# Reading a NUDIX Hydrolase Surface, One Edit at a Time

Trp33 is the landmark of this site: a large aromatic side chain on a target loop, offering a broad nonpolar face and a polar ring nitrogen. The target is a NUDIX hydrolase from Streptomyces, a member of a family best known for cleaving nucleoside diphosphates linked to other groups. Around Trp33 lie three other features: acidic Glu29 and Asp30 on the same loop, a second loop running from Val126 to Leu129, and a helix presenting Val135, His136, Arg139, Leu142 and Leu143.

Target sequence: MTDALLTPRQTWVHLLVWCPADTSNPRAEDQLWPRVLQVARGGEAGPPGVVLRPGESVQHAAERVAGALGLTLPPPPLRLLAVDQQPAEPGSLEQLGLVLDGGRLAADALPSCDCEGAHELVWTPVGELGRVALVHALRTLLLDVRPAVLWQGLPAARGSGQGAGGAR

The binder is an 81-residue helical miniprotein. In the starting design, helix 1 places Arg3 near Trp33 and the acidic residues. Helix 2 runs across the centre, with Glu24, Met28 and Val31 touching Trp33 and Leu32 and Gln35 reaching the second loop. Helix 4 lies at the edge.

Starting binder sequence: MNREKAKEFAKKFFPDVKDELEIEVLAMLVVLVGQGNGILKGSDDFDEKAIEKVLKKMGEEELEELIEQAKSLAERKRKEQ

Predicted complex (target, then binder):
């Protein structure tokens, strides 16, 4: 029996919830750039999300996030937009983040938060996003390309995970 | 993010794109490329030299695809007006 069979990892299920430019507002140049829903607390912002529970499907976790925000998800199956892997560090578990398409909202939508500790929902223009995984998810959605697969927020380099040489 | 710097950069780097809305969308896509490569962080100023290095590493086909994506998005935005 080896500890290698029990690799501790925390999996996050995040939603990209977005709103296209508000074309009914003629004064807002920022209306050409989509906005993304984030949860702001303590001066930091990030996508809404939950930790995946033991035995829970990714679909069910996404439903928990949407339920906490009063949102209706797109019809299943949900589209995966990005996967981000953060290796373990002293005092923290390896983290695997999934970003799923949580759907588009109308420009005047008013989502609410029913979660403890989360205090403010904000609409963040694309040029002001600080989470690289969320940026890649937005790119996947806007450009209709393959989901991003990221290592510490960056696309995996060619040959990463192959070992030295990469022959054959 | 300094949208005006991104727009001026897009005009310089993609001089054959003349349409104002296409330039605006292309500037947005360039910002996404920078943010996605970890060289533009949230509200950081637009680092023109860093972005240029990333774009120059892209192949000609990838850059042409970026232009076509910008044109497609711009067309959709015009239809929404």
């Amino acid at each position: 029996m080896t500890d290698a069979l029990l690799t501790p990892r925390q999996t996050w299920v995040h939603l990209l919830v977005w709103c296209p430019a508000d074309t009914s507002n003629p004064r807002a140049e920022d209306q050409l750039w989509p906005r993304v829903l984030q949860v702001a607390r303590g001066g930091e912002a990030g996508p809404p999300g939950v930790v995946l529970r033991p035995g829970e499907s990714v679909q069910h976790a996404a439903e928990r996030v949407a339920g906490a925000l009063g949102l209706t998800l797109p019809p299943p199956p949900l589209r995966l937009l990005a996967v981000d892997q953060q290796p373990a560090e002293p005092g923290s578990l390896e983290q695997l983040g999934l970003v799923l398409d949580g759907g588009r909202l109308a420009a005047d939508a008013l989502p609410s938060c029913d979660c403890e500790g989360a205090h403010e929902l904000v609409w963040t223009p694309v040029g002001e996003l600080g989470r690289v995984a969320l940026v890649h998810a937005l790119r996947t959605l806007l450009l209709d390309v393959r989901p991003a697969v990221l290592w510490q927020g960056l696309p995996a380099a060619r040959g990463s995970g192959q070992g030295a040489g990469g022959a054959r | 993010m300094n949208r005006e710097k991104a727009k001026e950069f897009a005009k310089k780097f993609f001089p054959d794109v003349k349409d104002e809305l296409e330039i605006e969308v292309l500037a947005m896509l360039v910002v996404l490329v920078g943010q996605g490569n970890g060289i533009l962080k949230g509200s950081d100023d637009f680092d023109e030299k860093a972005i240029e290095k990333v774009l120059k590493k892209m192949g000609e086909e990838e850059l042409e695809e970026l232009i076509e994506q910008a044109k497609s998005l711009a067309e959709r935005k015009r239809k929404e007006q």

Every complex here is a computed model, and each verdict on binding comes from those models and their interface scores, not from an experiment. Each variant is compared with the running best, which changes only when a variant scores above it.

## 1. Serine in place of Arg3 and Arg76

Arg3, on helix 1, forms a salt bridge with target Asp30, a side-chain hydrogen bond to the backbone of Glu29, and a contact with Trp33. Arg76, on helix 4, only grazes Leu142. Serine replaces both.

The variant scores below the starting design, which remains the running best. Ser3 keeps only faint contact with Glu29 and Trp33, and Ser76 has no steady partner. A likely reason is that serine, short and uncharged, cannot replace arginine's salt bridge.

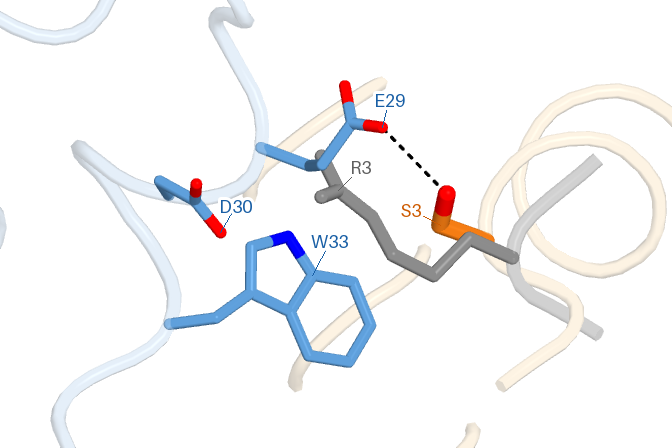
Serine in place of binder Arg3, near target Glu29, Asp30 and Trp33; the old side chain is gray, the new one orange and the target's residues blue. These views use one predicted model apiece and draw its polar contacts as dashes; only those that persist from model to model count as bonds in the text.

## 2. Proline in place of Glu24, glycine in place of Leu32

Both positions are on helix 2. Glu24 rests against target Leu32 and hydrogen-bonds to Trp33, while the binder's own Leu32 sits against Val126 on the second loop.

This variant scores far below the running best, which is unchanged. The model no longer settles on a trustworthy arrangement, so there are no new contacts to interpret. Proline disfavors the middle of a helix and glycine removes a nonpolar side chain; either could contribute, and the pair cannot be separated.

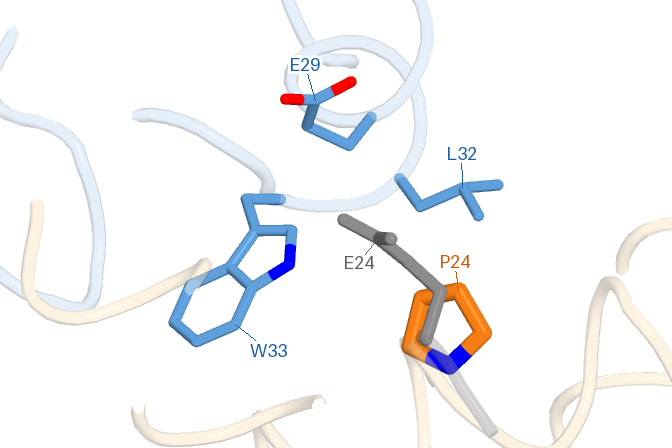
Proline in place of binder Glu24, near target Glu29, Leu32 and Trp33.

## 3. Methionine in place of Gln35 and Gly36

These neighbors sit near the end of helix 2. Gln35 uses its side chain to hydrogen-bond to the backbone of Val126 and Leu129, and also touches Gly127 and Val135. Gly36, with no side chain, offers a hydrogen bond from its own backbone to His136.

With both methionines in place, the variant scores far above the starting design and becomes the running best. Met35 lies against Gly127, Leu129 and Val135; Met36 covers Val135, His136 and Arg139. The listed hydrogen bonds are gone, which suggests that nonpolar coverage counts for more here. The two edits came together, so their shares are unknown.

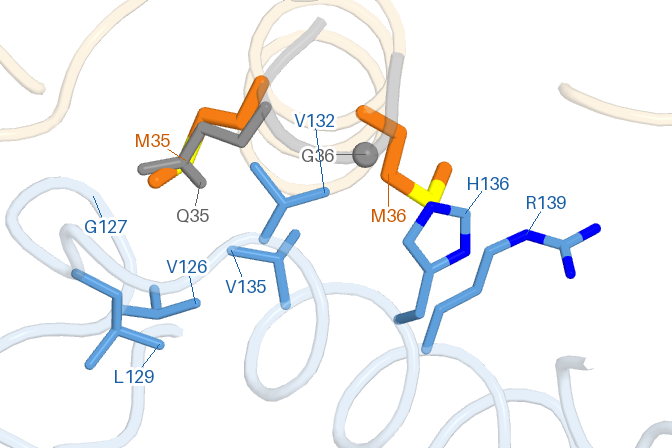
Methionine in place of binder Gln35 and Gly36, among target Val126, Gly127, Leu129, Val135, His136 and Arg139.

## 4. Lysine in place of Arg76, arginine in place of Lys77

On helix 4, Arg76 now hydrogen-bonds through its side chain to the backbone of Leu142, and Lys77 touches target Leu32. The edits swap the two residue types.

The swap is predicted to stabilize the complex, and the variant becomes the running best. Lys76 has no steady contact, but Arg77 reaches Ala21. The whole pose also shifts: Arg3 gains contact with target Leu32, and Met28 with Pro34 and Val126, while the Arg3 bridge to Asp30 disappears. The gain may owe more to this resettling than to either side chain, since total charge is the same.

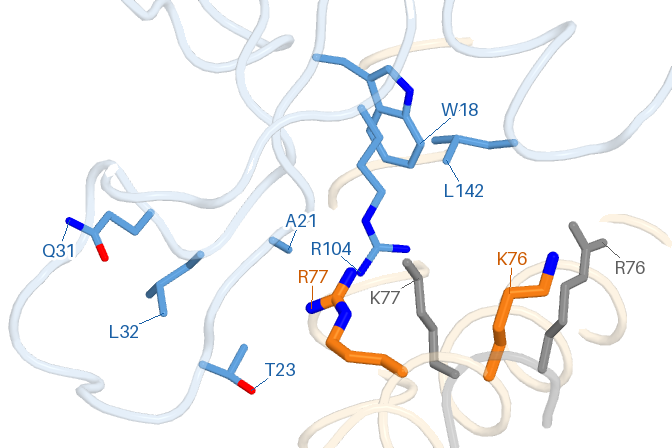
Lysine in place of binder Arg76 and arginine in place of Lys77, near target Ala21, Leu32 and Leu142.

## 5. Glutamate in place of Arg3, tryptophan in place of Met35

In the running best, Arg3 forms a salt bridge with Glu29 and lies against Leu32 and Trp33 of the target. Met35 touches Gly127 and Val135.

The variant is predicted to destabilize the complex severely, and the running best stands. No reliable pose emerges. Glutamate at position 3 would put a negative charge where the target already has one at Glu29, a plausible source of repulsion, though the much bulkier tryptophan may share the blame.

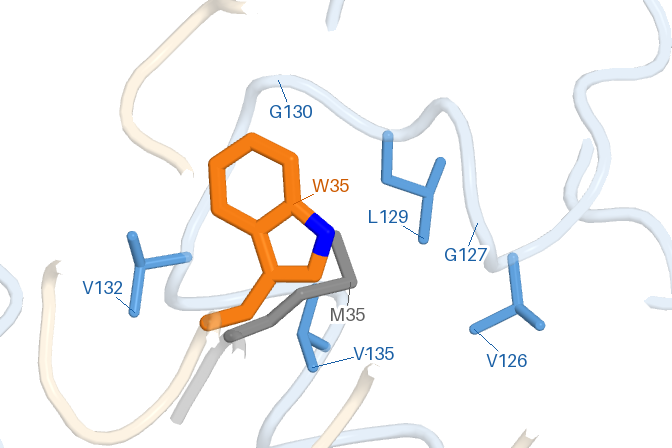
Tryptophan in place of binder Met35, near target Val126, Gly127, Leu129 and Val135.

## 6. Isoleucine in place of Glu24, asparagine in place of Gly42

Glu24 hydrogen-bonds to Trp33 and lies against its ring. Gly42, in the loop after helix 2, lightly touches Gly127, Glu128 and Leu129.

The result scores far below the running best, which is kept. Ile24 moves to target Leu32, and Asn42 makes only light contact with Gly127 and Glu128. The pose shifts, and Arg3 loses both Leu32 and Trp33. Isoleucine's side chain cannot form a hydrogen bond, so losing Glu24's polar link to Trp33 is a reasonable suspect.

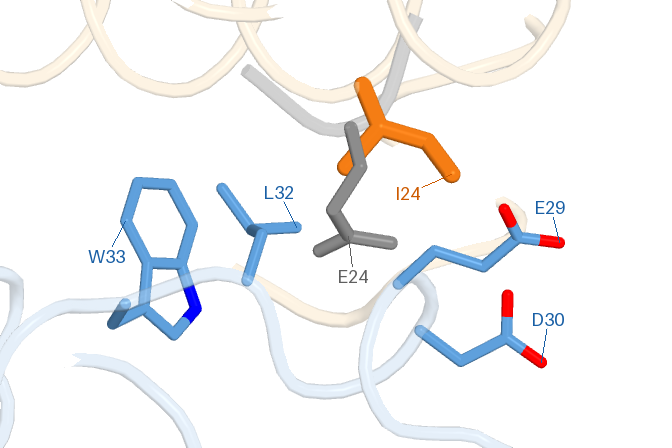
Isoleucine in place of binder Glu24, near target Glu29, Asp30, Leu32 and Trp33.

## 7. Glutamate in place of Leu32, asparagine in place of Glu80

The binder's Leu32 sits against target Val126 and Val135. Glu80, near the end of helix 4, forms a salt bridge with Arg104.

Here too the drop is large: the variant scores far below the running best, which does not change, and the model gives no dependable pose. Glutamate would bring a charge to a spot lined by two valines, which probably carries a cost. Asparagine, being neutral, also cannot keep the salt bridge with Arg104.

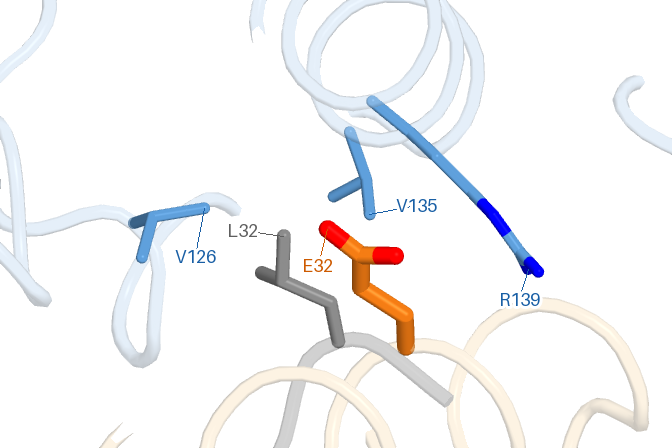
Glutamate in place of binder Leu32, near target Val126, Val135 and Arg139.

## 8. Isoleucine in place of Met36, valine in place of Gly42

Met36 covers Val135, His136 and Arg139 on the target helix. Gly42 again makes only light contact with the second loop.

This variant scores below the running best, so neither edit is carried forward. Ile36 touches the same three residues as Met36, and Val42 gains contact with Glu128. Met28 adds Leu142, while the binder's Leu32 loses Val135. These changes are small and mixed, and they do not clearly explain the result.

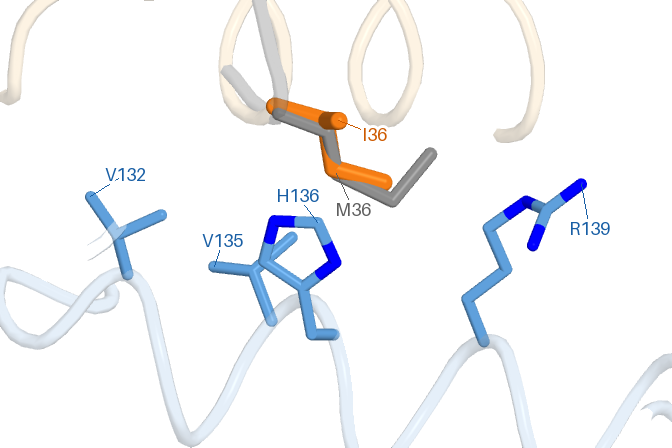
Isoleucine in place of binder Met36, near target Val135, His136 and Arg139.

## 9. Tyrosine in place of Met35, histidine in place of Arg77

Met35 touches Gly127 and Val135 from helix 2, and Arg77 touches Ala21 from helix 4.

The pair is predicted to destabilize the complex by a wide margin, leaving the running best in place. Yet Tyr35 looks well occupied: its side chain hydrogen-bonds to the backbone of Gly127 and Leu129 and lies against Leu129 and Val135. His77 finds no steady partner, the pose shifts, and Leu73 loses Leu143. The new hydrogen bonds evidently do not make up for the rest, but the contacts do not say which edit does the harm.

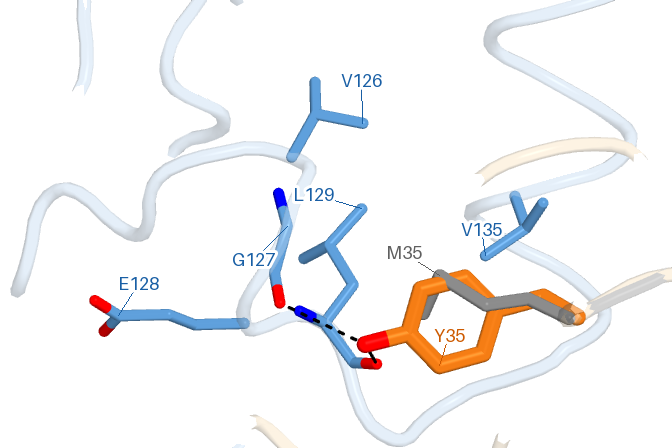
Tyrosine in place of binder Met35, near target Val126, Gly127, Glu128, Leu129 and Val135.

## 10. Leucine in place of Met36, arginine in place of Glu80

Met36 spans Val135, His136 and Arg139, and Glu80 is paired with Arg104.

The variant scores far below the running best, which stays. Leu36 keeps Val135 and His136 but loses Arg139, while Arg80 has no steady contact. The pose shifts, and Glu24 comes away from Trp33. Reversing the charge at position 80 sets arginine against arginine, a likely penalty, although the shorter leucine may matter too.

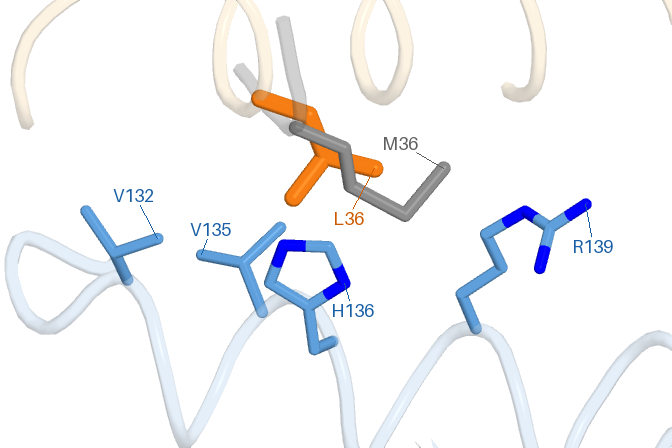
Leucine in place of binder Met36, near target Val135, His136 and Arg139.

## 11. Leucine in place of Met1, lysine in place of Gly38

Met1, at the start of the chain, touches Gly127. Gly38, in the loop after helix 2, barely meets Leu154.

Together these edits score far below the running best, which is retained. Leu1 has no steady contact, and Lys38 only brushes Gly127. The pose shifts: Arg3 trades target Leu32 for a salt bridge with Asp30, and Met28 leaves Pro34 for Leu142. Such modest contact changes do not account for so large a drop.

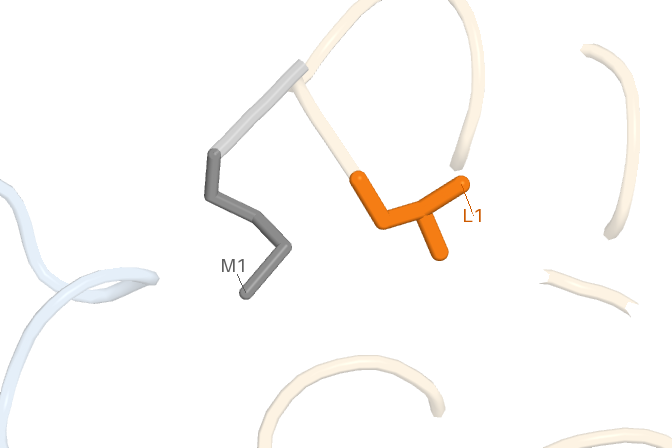
Leucine in place of binder Met1, with the old binder laid onto the new pose; no target residue is close enough to be drawn.

## 12. Serine in place of Met1, methionine in place of Leu32

Met1 touches Gly127. The binder's Leu32 sits centrally on helix 2, against Val126 and Val135.

This variant scores above the running best and replaces it. Ser1 touches nothing steadily, but Met32 keeps both valines and adds Leu138 and Arg139. Methionine's longer, flexible side chain probably allows the wider reach, which makes it the likelier source of the gain, though the edits were not tested apart.

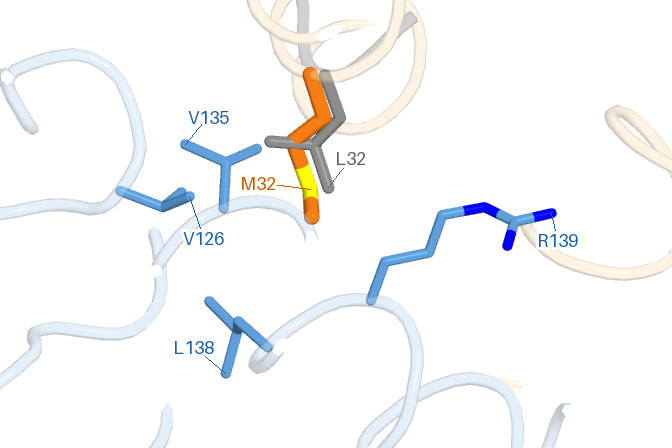
Methionine in place of binder Leu32, near target Val126, Val135, Leu138 and Arg139.

## 13. Lysine in place of Arg3, glutamine in place of Glu80

Arg3 pairs with Glu29 and covers Leu32 and Trp33 of the target. Glu80 pairs with Arg104.

The variant scores below the running best, which keeps its place. Lys3 retains Trp33 but loses the salt bridge and Leu32, and Gln80 has no steady contact. Glutamine is neutral, so it cannot pair with Arg104 as glutamate does. At position 3, a positive charge alone does not seem to reproduce what arginine provides.

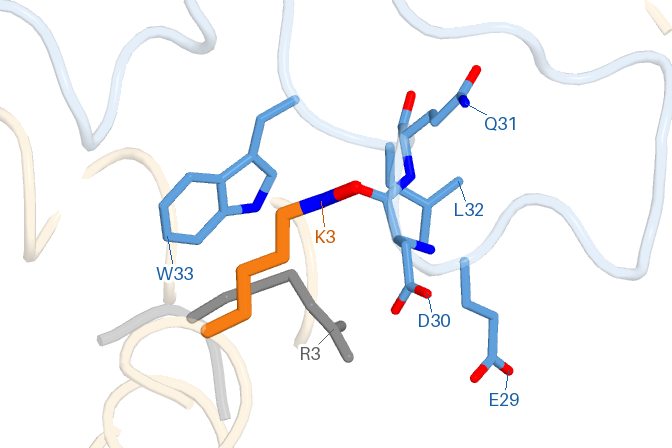
Lysine in place of binder Arg3, near target Glu29, Asp30, Leu32 and Trp33.

## 14. Phenylalanine in place of Val31, leucine in place of Met32

Val31 lies against Trp33. Next to it, Met32 touches Val126, Val135, Leu138 and Arg139.

The outcome is a score far below the running best, which is unchanged. Phe31 holds Trp33 and adds Gly127, but Leu32 reaches only the two valines. The shorter side chain's lost coverage fits the direction of the result. Whether the larger ring at position 31 also hurts remains open.

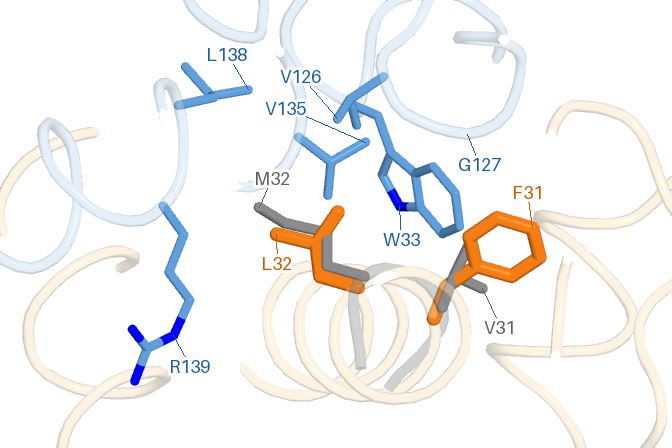
Phenylalanine in place of binder Val31 and leucine in place of Met32, near target Trp33, Val126, Val135, Leu138 and Arg139.

## 15. Tyrosine in place of Leu73 and Glu80

On helix 4, Leu73 rests against Leu142 and Leu143, and Glu80 bridges to Arg104.

The double edit is predicted to destabilize the complex, and the running best holds. Tyr73 keeps Leu142 but not Leu143, and Tyr80 merely brushes Arg104. Elsewhere, the Arg3 bridge to Glu29 and the Arg77 contact with Ala21 are lost. Tyrosine normally carries no charge, so it cannot replace glutamate's salt bridge.

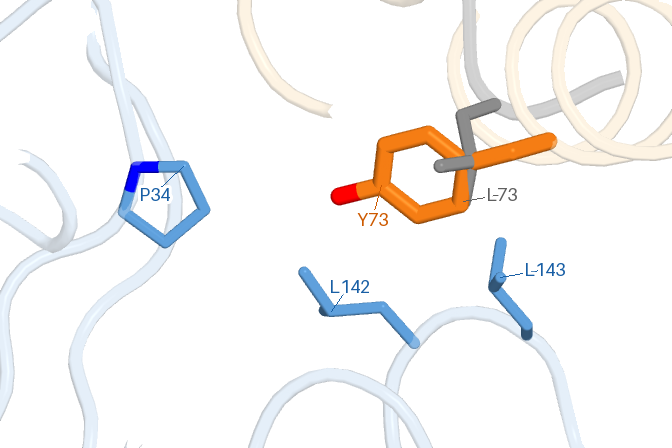
Tyrosine in place of binder Leu73, near target Pro34, Leu142 and Leu143.

## 16. Isoleucine in place of Arg3, tryptophan in place of Met32

Arg3 holds Glu29, Leu32 and Trp33 of the target. Met32 holds Val126, Val135, Leu138 and Arg139.

The variant scores far below the running best, which is not replaced, and no pose can be trusted. Isoleucine gives up the positive charge facing Glu29, and tryptophan puts a rigid, bulky ring where a flexible chain had fitted. Either change could be costly.

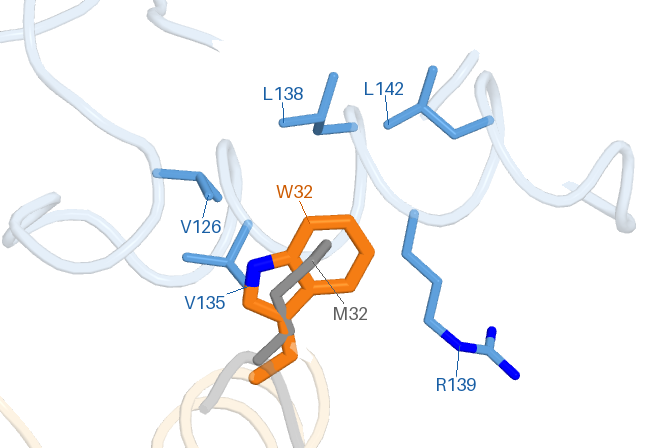
Tryptophan in place of binder Met32, near target Val126, Val135, Leu138, Arg139 and Leu142.

## 17. Tyrosine in place of Arg3, leucine in place of Arg77

Arg3 again supplies the salt bridge to Glu29 and the cover over Leu32 and Trp33. Arg77 touches Ala21.

This combination scores below the running best, so both arginines stay. Tyr3 still lies against Leu32 and Trp33 but has no charge to pair with Glu29, a probable part of the loss. Leu77 has no steady contact. Glu24 also loses its hydrogen bond and contact with Trp33, despite new contacts from Met28 and Leu29.

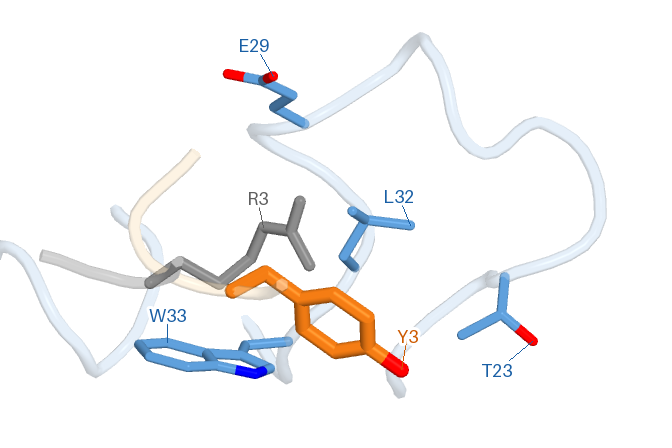
Tyrosine in place of binder Arg3, near target Thr23, Glu29, Leu32 and Trp33.

## 18. Methionine in place of Ala27, tyrosine in place of Glu80

Ala27, on helix 2, barely reaches Trp33. Glu80 forms its salt bridge with Arg104.

The variant scores below the running best. Met27, though larger, still only brushes Trp33, and Tyr80 has no steady contact. Arg3 loses its bridge to Glu29, and Glu24 its hydrogen bond to Trp33. As before, tyrosine cannot offer Arg104 a negative charge, which may explain part of the drop.

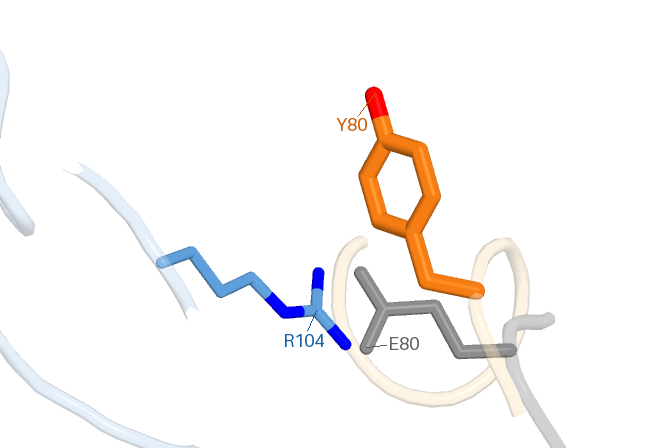
Tyrosine in place of binder Glu80, near target Arg104.

## The design that stands

The overall best is the variant from trial 12. It combines Ser1, Met32, Met35, Met36, Lys76 and Arg77, and it scores far above the starting design, with a confidently predicted interface.

Final binder sequence: SNREKAKEFAKKFFPDVKDELEIEVLAMLVVMVGMMNGILKGSDDFDEKAIEKVLKKMGEEELEELIEQAKSLAEKRRKEQ

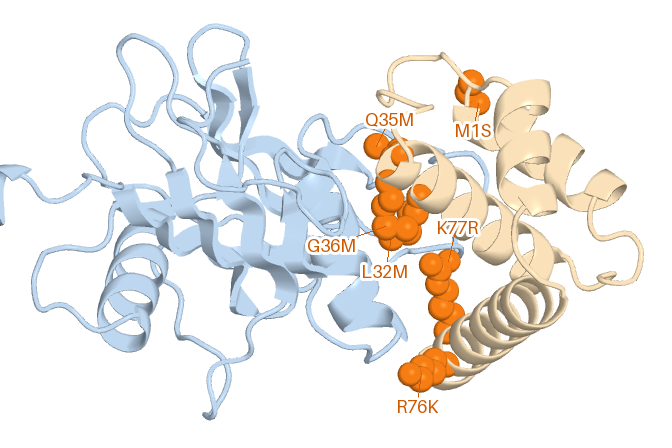
The whole final complex, with the target in pale blue, the binder in pale orange, and the side chains that differ from the start as orange spheres.

## What this target wants from a binder

The predictions favor a nonpolar, flexible centre on helix 2. Methionine at 32, 35 and 36 covers Val126, Gly127, Leu129, Val135, Leu138 and Arg139. At 32, glycine, glutamate, tryptophan and a return to leucine all appear in lower-scoring variants; so do tryptophan and tyrosine at 35, and isoleucine and leucine at 36. Similar contacts do not guarantee a similar score, as isoleucine at 36 shows.

Around that centre, the predictions favor matched charge. Position 3 seems to want arginine, which can pair with Glu29 while covering Leu32 and Trp33; serine, glutamate, lysine, isoleucine and tyrosine all came with losses. Position 80 seems to want glutamate facing Arg104, since asparagine, arginine, glutamine and tyrosine did no better. Glu24 is best left to hold Trp33, as neither proline nor isoleucine kept that hydrogen bond.

At the edge, Leu73 suits Leu142 and Leu143, and Arg77 suits Ala21, though the evidence is thinner. The things to avoid are charge among the valines, like charges facing Glu29 or Arg104, and large rings at 32 or 35. Because every variant carried two edits, these remain leanings: testing each edit alone would show which ones matter.